# Nanobody variants against IscA

The target was the Fe-S cluster assembly iron-binding protein IscA, from the Terrabacteria group.

Target sequence: MIEVTPDAKELFQSVEHPEGTVLRLDPVLDQETGQTQVGIAAGEPKADDQVIEHAGESLLHIAAPVSEALDGATINVVDTPEGPAIGIAPPETGPSENGPGGQG

Starting nanobody sequence: QVQLQESGGGLVQAGGSLRLSCAASGYLDGIISMAWYRQAPGKEREFVAAIWITGRTNYADSVKGRFTISRDNAKNTVYLQMNSLKPEDTAVYYCAARAFGLYGQETYWGQGTQVTVSS

Predicted complex (target, then binder):
Amino acid sequence: MIEVTPDAKELFQSVEHPEGTVLRLDPVLDQETGQTQVGIAAGEPKADDQVIEHAGESLLHIAAPVSEALDGATINVVDTPEGPAIGIAPPETGPSENGPGGQG
Amino acid sequence: QVQLQESGGGLVQAGGSLRLSCAASGYLDGIISMAWYRQAPGKEREFVAAIWITGRTNYADSVKGRFTISRDNAKNTVYLQMNSLKPEDTAVYYCAARAFGLYGQETYWGQGTQVTVSS
């Protein structure tokens, strides 16, 4: 199961997406590196998604492979010099280096 | 895809004020934030200000207290109010929109609008 911080839930509540779709965390193949990354985009709900809710409202769907691969991870808001961004903190597998936005 | 149209640039004397506008159109779902960047000749593009979909704002240190970013909730339009302008504010100003995509965001850019501050 993936956890989501209150600040990140507030962001997901505010983001608009097309009717009939949900915001989903999906695996995405990075064509340049051949590595699988995690993306967030509008998509169709799937029956085996992990669903993040607030007050009975769905905020975010997490594809089952992502939920399994990142079990115990936390989705949060991180401050950057260029403004706030979404980050994923893994459960003590090392510093947050998911995706190319880790450090230089 | 998001399309961004900047307006409001021009020539202004030092100490003056100018208001830039950025209208967003096209596919607007998934937008996380809108921002202004600027690029002076011979320099790298730098961050100026951002407004998050939640209403949170961030500013570069060089513009804090002089520039204000705001959003018209009904029109998908973001403004940059620039006060106490200095010659070093001279640059092409670009509007940017961040939306969910690979790595949690993708960035879309406008064409830019020139701001020139004369001494």

All structures and binding effects described here were predicted by computation, and none was measured in an experiment.

## The loops facing target Leu11 and Ile40

Round 1 combined the nanobody mutations Ile31→Phe and Gly101→His (numbered sequentially along the chain). With both in place, predicted binding was weaker than for the starting design, which remained the current lead. Ile31, in CDR1, had only grazed target Val15, while Gly101, in CDR3, had formed a backbone-to-backbone hydrogen bond with target Ile40. The variant could not be placed reliably, so its contacts offered no explanation.

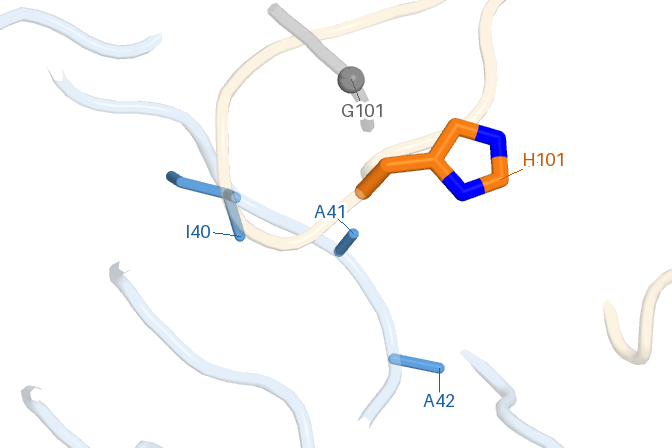
Gly101→His near target Ile40, Ala41 and Ala42, with the variant overlaid on the earlier pose, the old residue in gray, the new in orange and target residues in blue. These views use one predicted model apiece and draw its polar contacts as dashes; the text counts only contacts that most of the models share.

Round 2 tested Phe100→Met in CDR3. After this mutation, the nanobody was predicted to bind more loosely, and phenylalanine was kept. Its ring had rested among target Phe12, Val15, Ile40 and Ile86. Methionine is also hydrophobic, but its flexible, unbranched chain may have suited this patch less well, although no dependable pose emerged to check that.

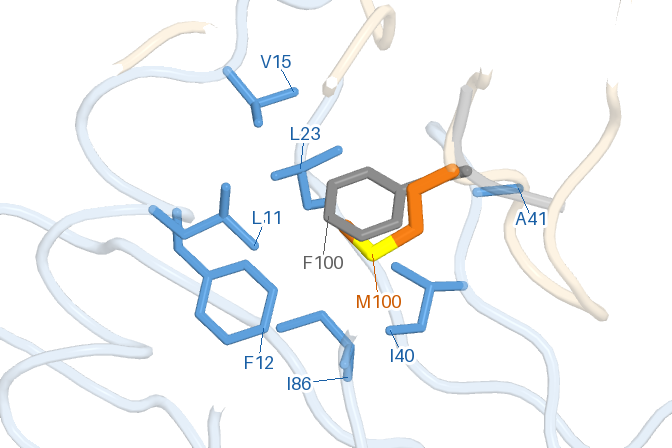
Phe100→Met overlaid on the earlier pose, among target Phe12, Val15, Ile40 and Ile86.

Round 3 made Trp52→Phe in CDR2. In silico, affinity declined relative to the current lead. Tryptophan had lain against target Leu11, Val77 and Pro84. The smaller phenylalanine ring perhaps could not span that nonpolar surface, though the variant's placement was uncertain.

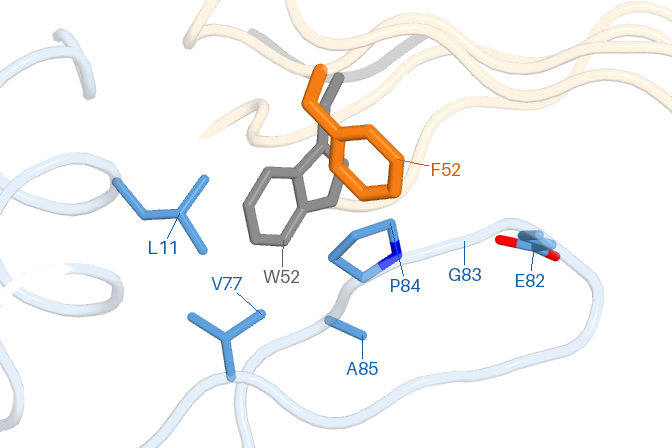
Trp52→Phe beside target Leu11, Val77 and Pro84.

Round 4 paired Ile32→Trp in CDR1 with Gly101→Leu. Following these mutations, the target was expected to be bound less well than by the current lead, still the starting design. Ile32 had touched target Leu11, and Gly101 had held the backbone of target Ile40. Both replacements added bulk, making crowding plausible, but the complex was poorly defined and neither could be blamed alone.

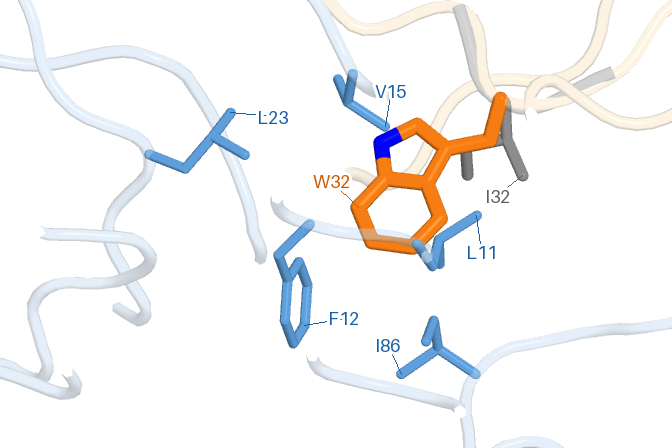
Ile32→Trp overlaid on the earlier pose, near target Leu11, Val15 and Ile86.

## Around target Pro84 and the nearby helix

Round 5 introduced Ser33→Ala in CDR1 and Ile53→Val in CDR2. With these in place, modelled binding was far stronger, and the variant became the current lead. Ser33 had lacked a steady partner, whereas alanine settled against target Pro84. Valine kept isoleucine's contact with target Ser14.

Elsewhere, nanobody Ile32, Phe47 and Ala50 gained contacts with target Ile86, Gly83 and Pro84, respectively, while nanobody Arg98 lost its salt bridge to target Glu82. Trimming the side chains may have allowed a closer fit, but the two contributions were not separated.

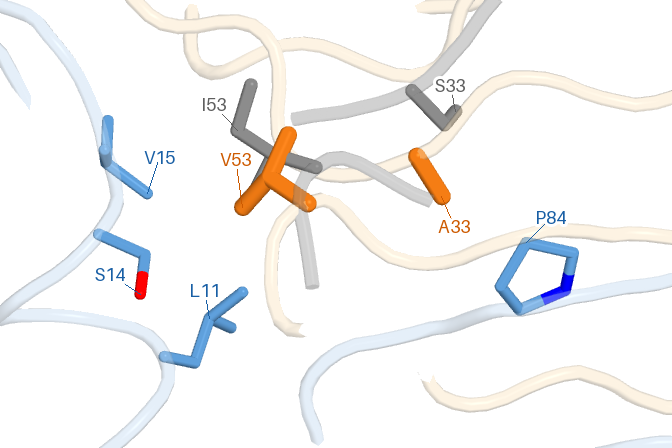
Ile53→Val and Ser33→Ala with target Leu11, Ser14, Val15 and Pro84.

Round 6 tried Thr54→Val in CDR2. After this mutation, the nanobody was expected to bind far more loosely, so threonine stayed. It had sat against Glu10 and Leu11 on the target helix, and the variant had no trustworthy pose. Valine has nearly the same shape but carries a methyl in place of the hydroxyl, which suggested that polarity mattered here.

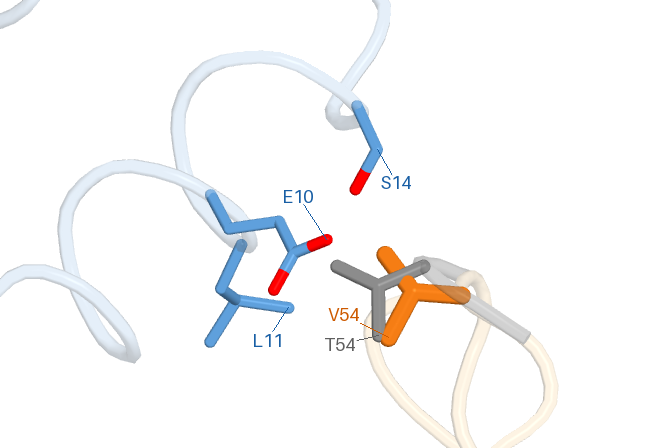
Thr54→Val next to target Glu10, Leu11 and Ser14.

Round 7 brought Arg98→Lys and Phe100→Leu into CDR3. Computed affinity improved over the current lead, and both were carried forward. Arg98 had hydrogen-bonded to the backbone of target Pro84, whereas lysine leaned against that proline. Leu100 kept the contact with target Ile40, gave up target Phe12, Val15 and Ile86, and reached target Leu23. A branched aliphatic side chain may have fitted these hydrophobic strand residues well, though either mutation could have supplied the gain.

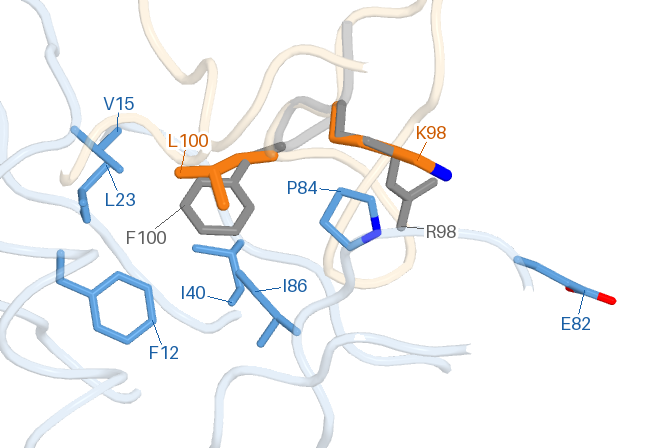
Phe100→Leu and Arg98→Lys with target Leu23, Ile40, Pro84 and their neighbors.

Round 8 combined Ile32→Leu with Lys98→Phe. Following these mutations, the target was predicted to be bound far worse than by the current lead. Position 32 still touched target Leu11 and Ile86, and position 98 still met target Pro84, although nanobody Gln105 lost contact with target Ala85. So modest a rearrangement did not explain the large drop. The lost positive charge or the altered branching may have contributed.

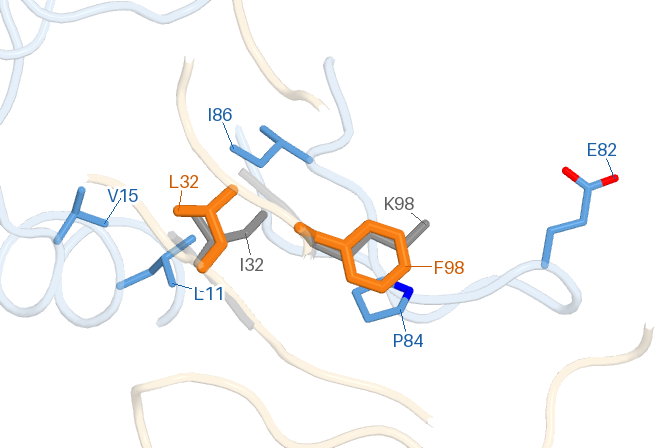
Ile32→Leu and Lys98→Phe near target Leu11, Glu82, Pro84 and Ile86.

Round 9 made Trp52→Val and, in CDR3, Leu102→Trp. With both in place, predicted binding was weaker, and neither was kept. In the current lead, Trp52 covered target Leu11, Val77, Asp79, Pro84 and Ala85 and hydrogen-bonded to Asp79. Valine reached only Pro84. Trp102 rested on target Val28, where leucine had merely brushed Val28 and Gly39.

Nanobody Ala33 and Lys98 also lost target Pro84, while nanobody Asn58 exchanged packing against target Asp79 for a hydrogen bond. Removing the broad ring at position 52 seemed the likelier cause, given round 3.

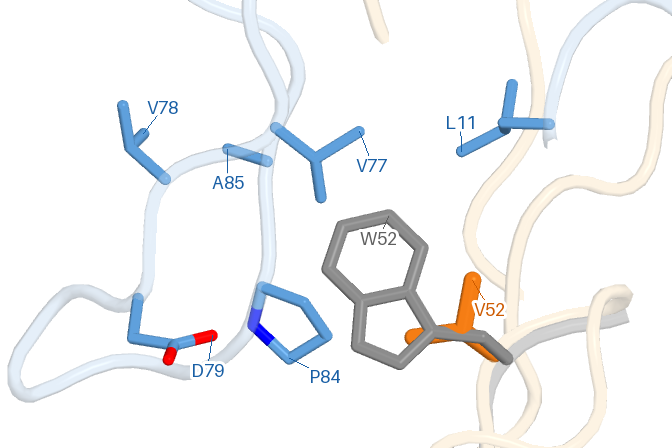
Trp52→Val facing target Leu11, Val77, Asp79, Pro84 and Ala85.

Round 10 tested Ala33→His. In silico, affinity was on par with the current lead, which retained alanine. Histidine preserved the contact with target Pro84 and added a hydrogen bond to its backbone, and nanobody Phe47 and Asn58 also reached that proline. At target Asp79, Asn58 traded packing for a hydrogen bond, while nanobody Trp52 lost both kinds of contact. The gains and losses appeared to cancel.

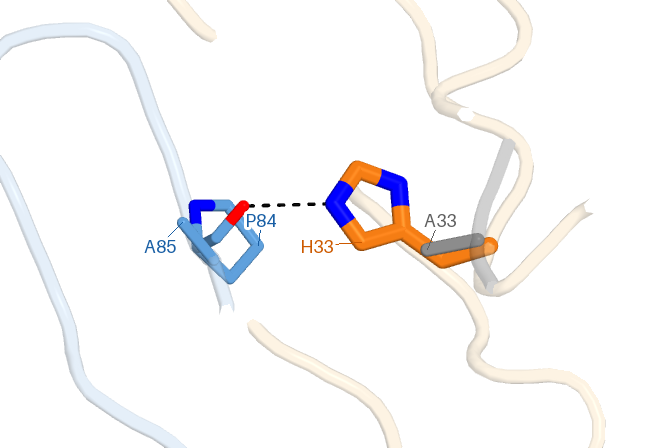
Ala33→His beside target Pro84 and Ala85.

## CDR3 along the target strands

Round 11 introduced Gln105→Trp. Following this mutation, the target was expected to be bound less well, and glutamine stayed. It had contacted target Ala85 and Ile86 and hydrogen-bonded to the Ile86 backbone. Tryptophan kept only the packing against Ile86. A slender amide was probably better suited than a bulky ring to reaching a backbone group on this strand.

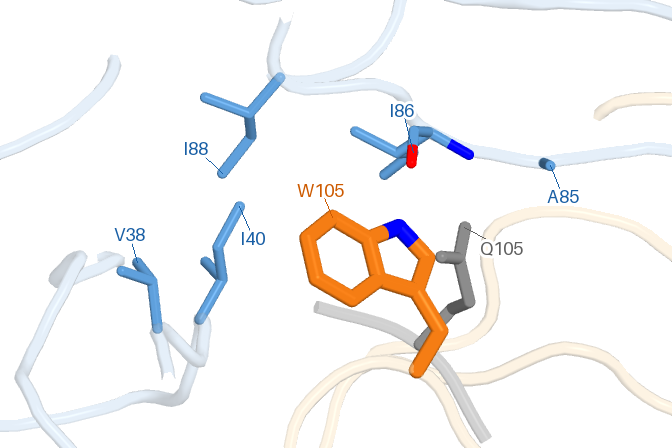
Gln105→Trp near target Val38, Ala85, Ile86 and Ile88.

Round 12 tried Leu102→Arg. With arginine in place, computed binding was stronger, and this variant became the current lead. Leucine had made only glancing contact with target Val28 and Gly39. Arginine skimmed the same residues, along with target Ile40 and Ala41, but formed no salt bridge, so the contacts did not explain the gain. A positive charge may have complemented this acidic target at longer range.

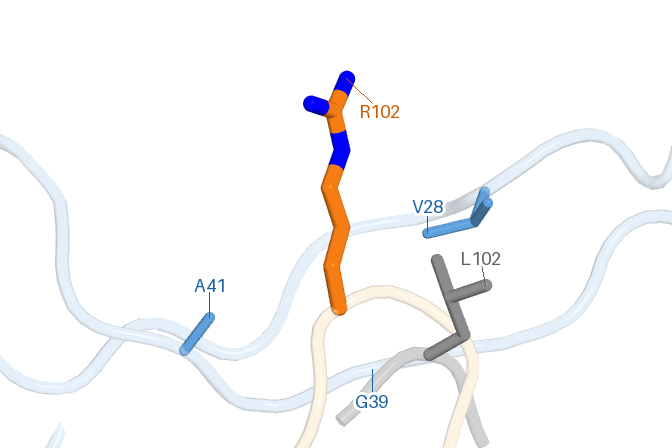
Leu102→Arg alongside target Val28, Gly39 and Ala41.

Round 13 made Gly101→Phe. After this mutation, the nanobody was predicted to bind more loosely, and glycine was retained. Phenylalanine lay against target Ala41 and Ala42, but the backbone hydrogen bond to target Ile40 disappeared, and nanobody Leu100 lost target Leu23. Having no side chain probably let glycine bring the two backbones together, a reading consistent with the histidine and leucine variants of rounds 1 and 4.

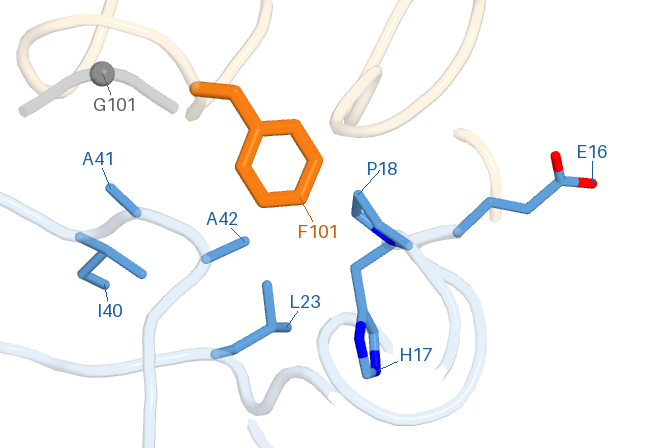
Gly101→Phe with target Leu23, Ile40, Ala41 and Ala42.

## CDR1 and the target's acidic residues

Round 14 paired Gly30→Lys in CDR1 with Arg56→Asn in CDR2. Modelled affinity declined steeply relative to the current lead. Gly30 had shared a backbone hydrogen bond with target Glu16, and Arg56 had formed salt bridges with target Asp7 and Asp79. The variant adopted a different pose, with Lys30 just reaching target Glu82 and Asn56 grazing target Ala41 and Ala42. Neutral asparagine cannot form salt bridges, and lysine restricts the backbone more than glycine, so either could have dislodged an anchor.

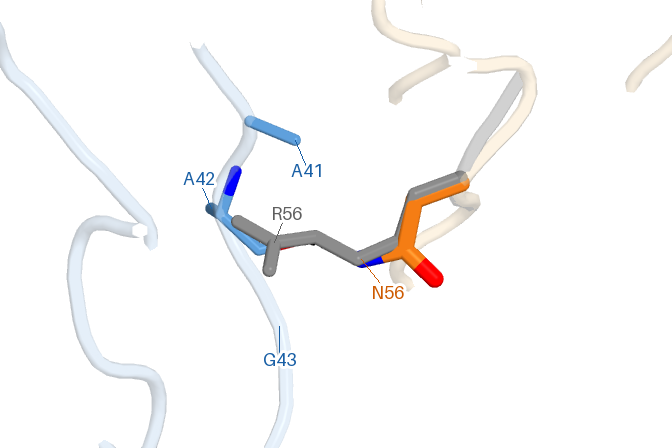
Arg56→Asn near target Ala41, Ala42 and Gly43, with the earlier nanobody overlaid on the new pose.

Round 15 tested Asp29→Phe in CDR1. Following this mutation, the target was predicted to be bound worse than by the current lead. Aspartate had lain along target Glu16, His17 and Pro18, close to the like charge of Glu16. Phenylalanine removed that apparent repulsion and touched the same residues, leaving the decline unexplained by contacts. A small polar residue may simply have suited this loop better.

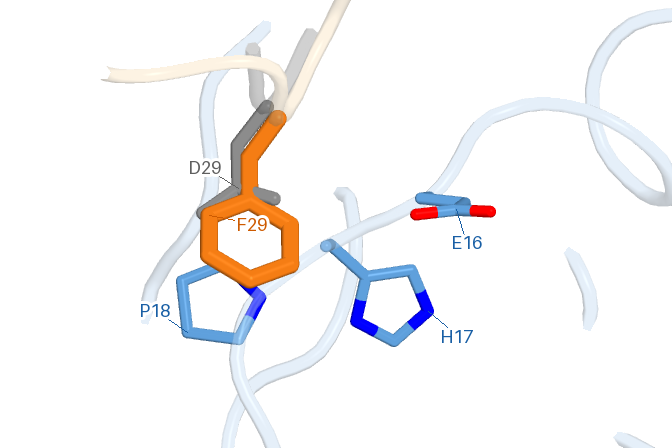
Asp29→Phe against target Glu16, His17 and Pro18.

Round 16 made Ile32→Trp on its own. With tryptophan in place, modelled binding was weaker, so isoleucine stayed. The ring kept isoleucine's contacts with target Leu11 and Ile86 and extended to Pro84 and Ala85. However, nanobody Ala33 lost target Pro84, and nanobody Trp52 lost its packing against target Asp79 and Ala85. Although nanobody Phe47 gained contact with that proline, the larger residue seemed to win its surface at its neighbors' expense.

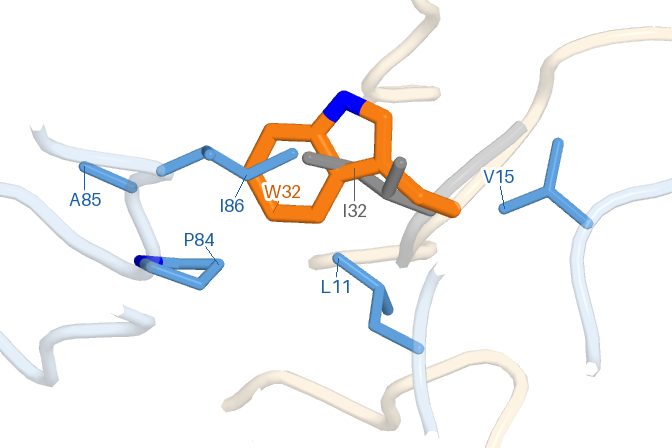
Ile32→Trp among target Leu11, Pro84, Ala85 and Ile86.

Round 17 combined Asp29→Tyr with Lys98→Arg. After these mutations, the nanobody was expected to bind far more loosely, and neither was kept. Tyrosine lay along target Glu16, His17 and Pro18 as aspartate had, while arginine replaced lysine's packing against target Pro84 with a hydrogen bond to its backbone.

Nanobody Ile32 and Phe47 lost target Ile86 and Glu82, respectively, and nanobody Trp52 lost its hydrogen bond to target Asp79. The aromatic at position 29 may have been costly, as in round 15, but arginine's share could not be separated.

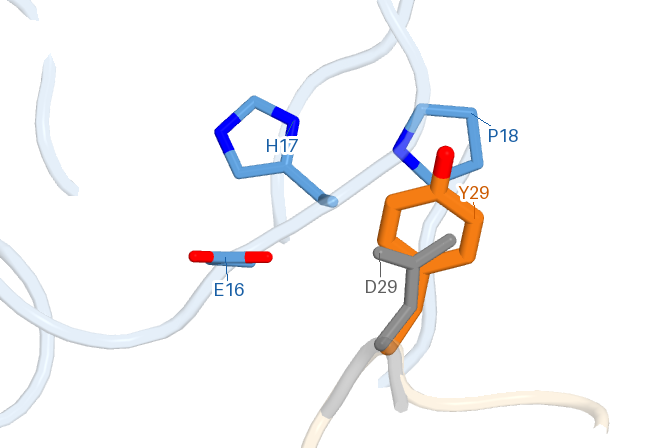
Asp29→Tyr against target Glu16, His17 and Pro18.

## The interface as a whole

The highest-ranked design was the one from round 12, carrying Ser33→Ala, Ile53→Val, Arg98→Lys, Phe100→Leu and Leu102→Arg. Its predicted binding was far better than that of the starting design, and its interface was modelled with confidence.

Final nanobody sequence: QVQLQESGGGLVQAGGSLRLSCAASGYLDGIIAMAWYRQAPGKEREFVAAIWVTGRTNYADSVKGRFTISRDNAKNTVYLQMNSLKPEDTAVYYCAAKALGRYGQETYWGQGTQVTVSS

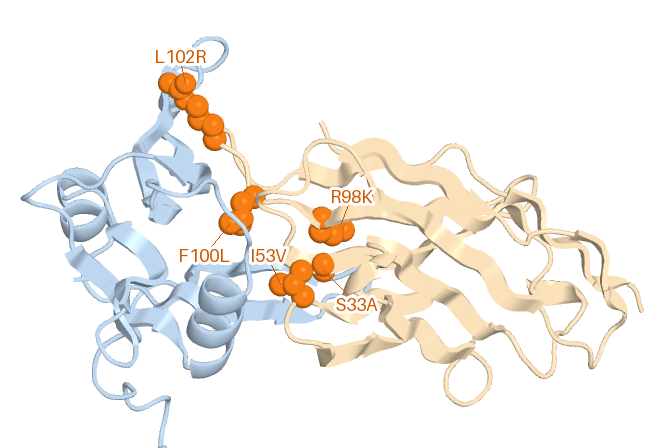
The whole final complex, with the target in pale blue, the nanobody in pale orange and the side chains that differ from the start as orange spheres.

The predictions favored a binder that covered the target's nonpolar surface with closely fitted side chains. That meant a broad tryptophan at nanobody position 52 across target Leu11, Val77 and Pro84, and isoleucine at 32 against target Leu11 and Ile86. Alanine at 33 with valine at 53, and lysine at 98 with leucine at 100, were favored as pairs, and histidine was tolerated at 33.

Around this core, they favored polar anchors: nanobody Gly30 and Gly101 bonding to the backbones of target Glu16 and Ile40, nanobody Gln105 reaching the backbone of target Ile86, and nanobody Arg56 bridging target Asp7 and Asp79. Positions 30 and 56, however, were only changed together. Threonine at 54, aspartate at 29 and arginine at 102 were also preferred over the alternatives tried.

The changes to avoid, by these predictions, were shrinking the ring at 52, removing the hydroxyl at 54, using methionine at 100, giving position 101 a bulky side chain, and placing large aromatics at 29, 32 or 105.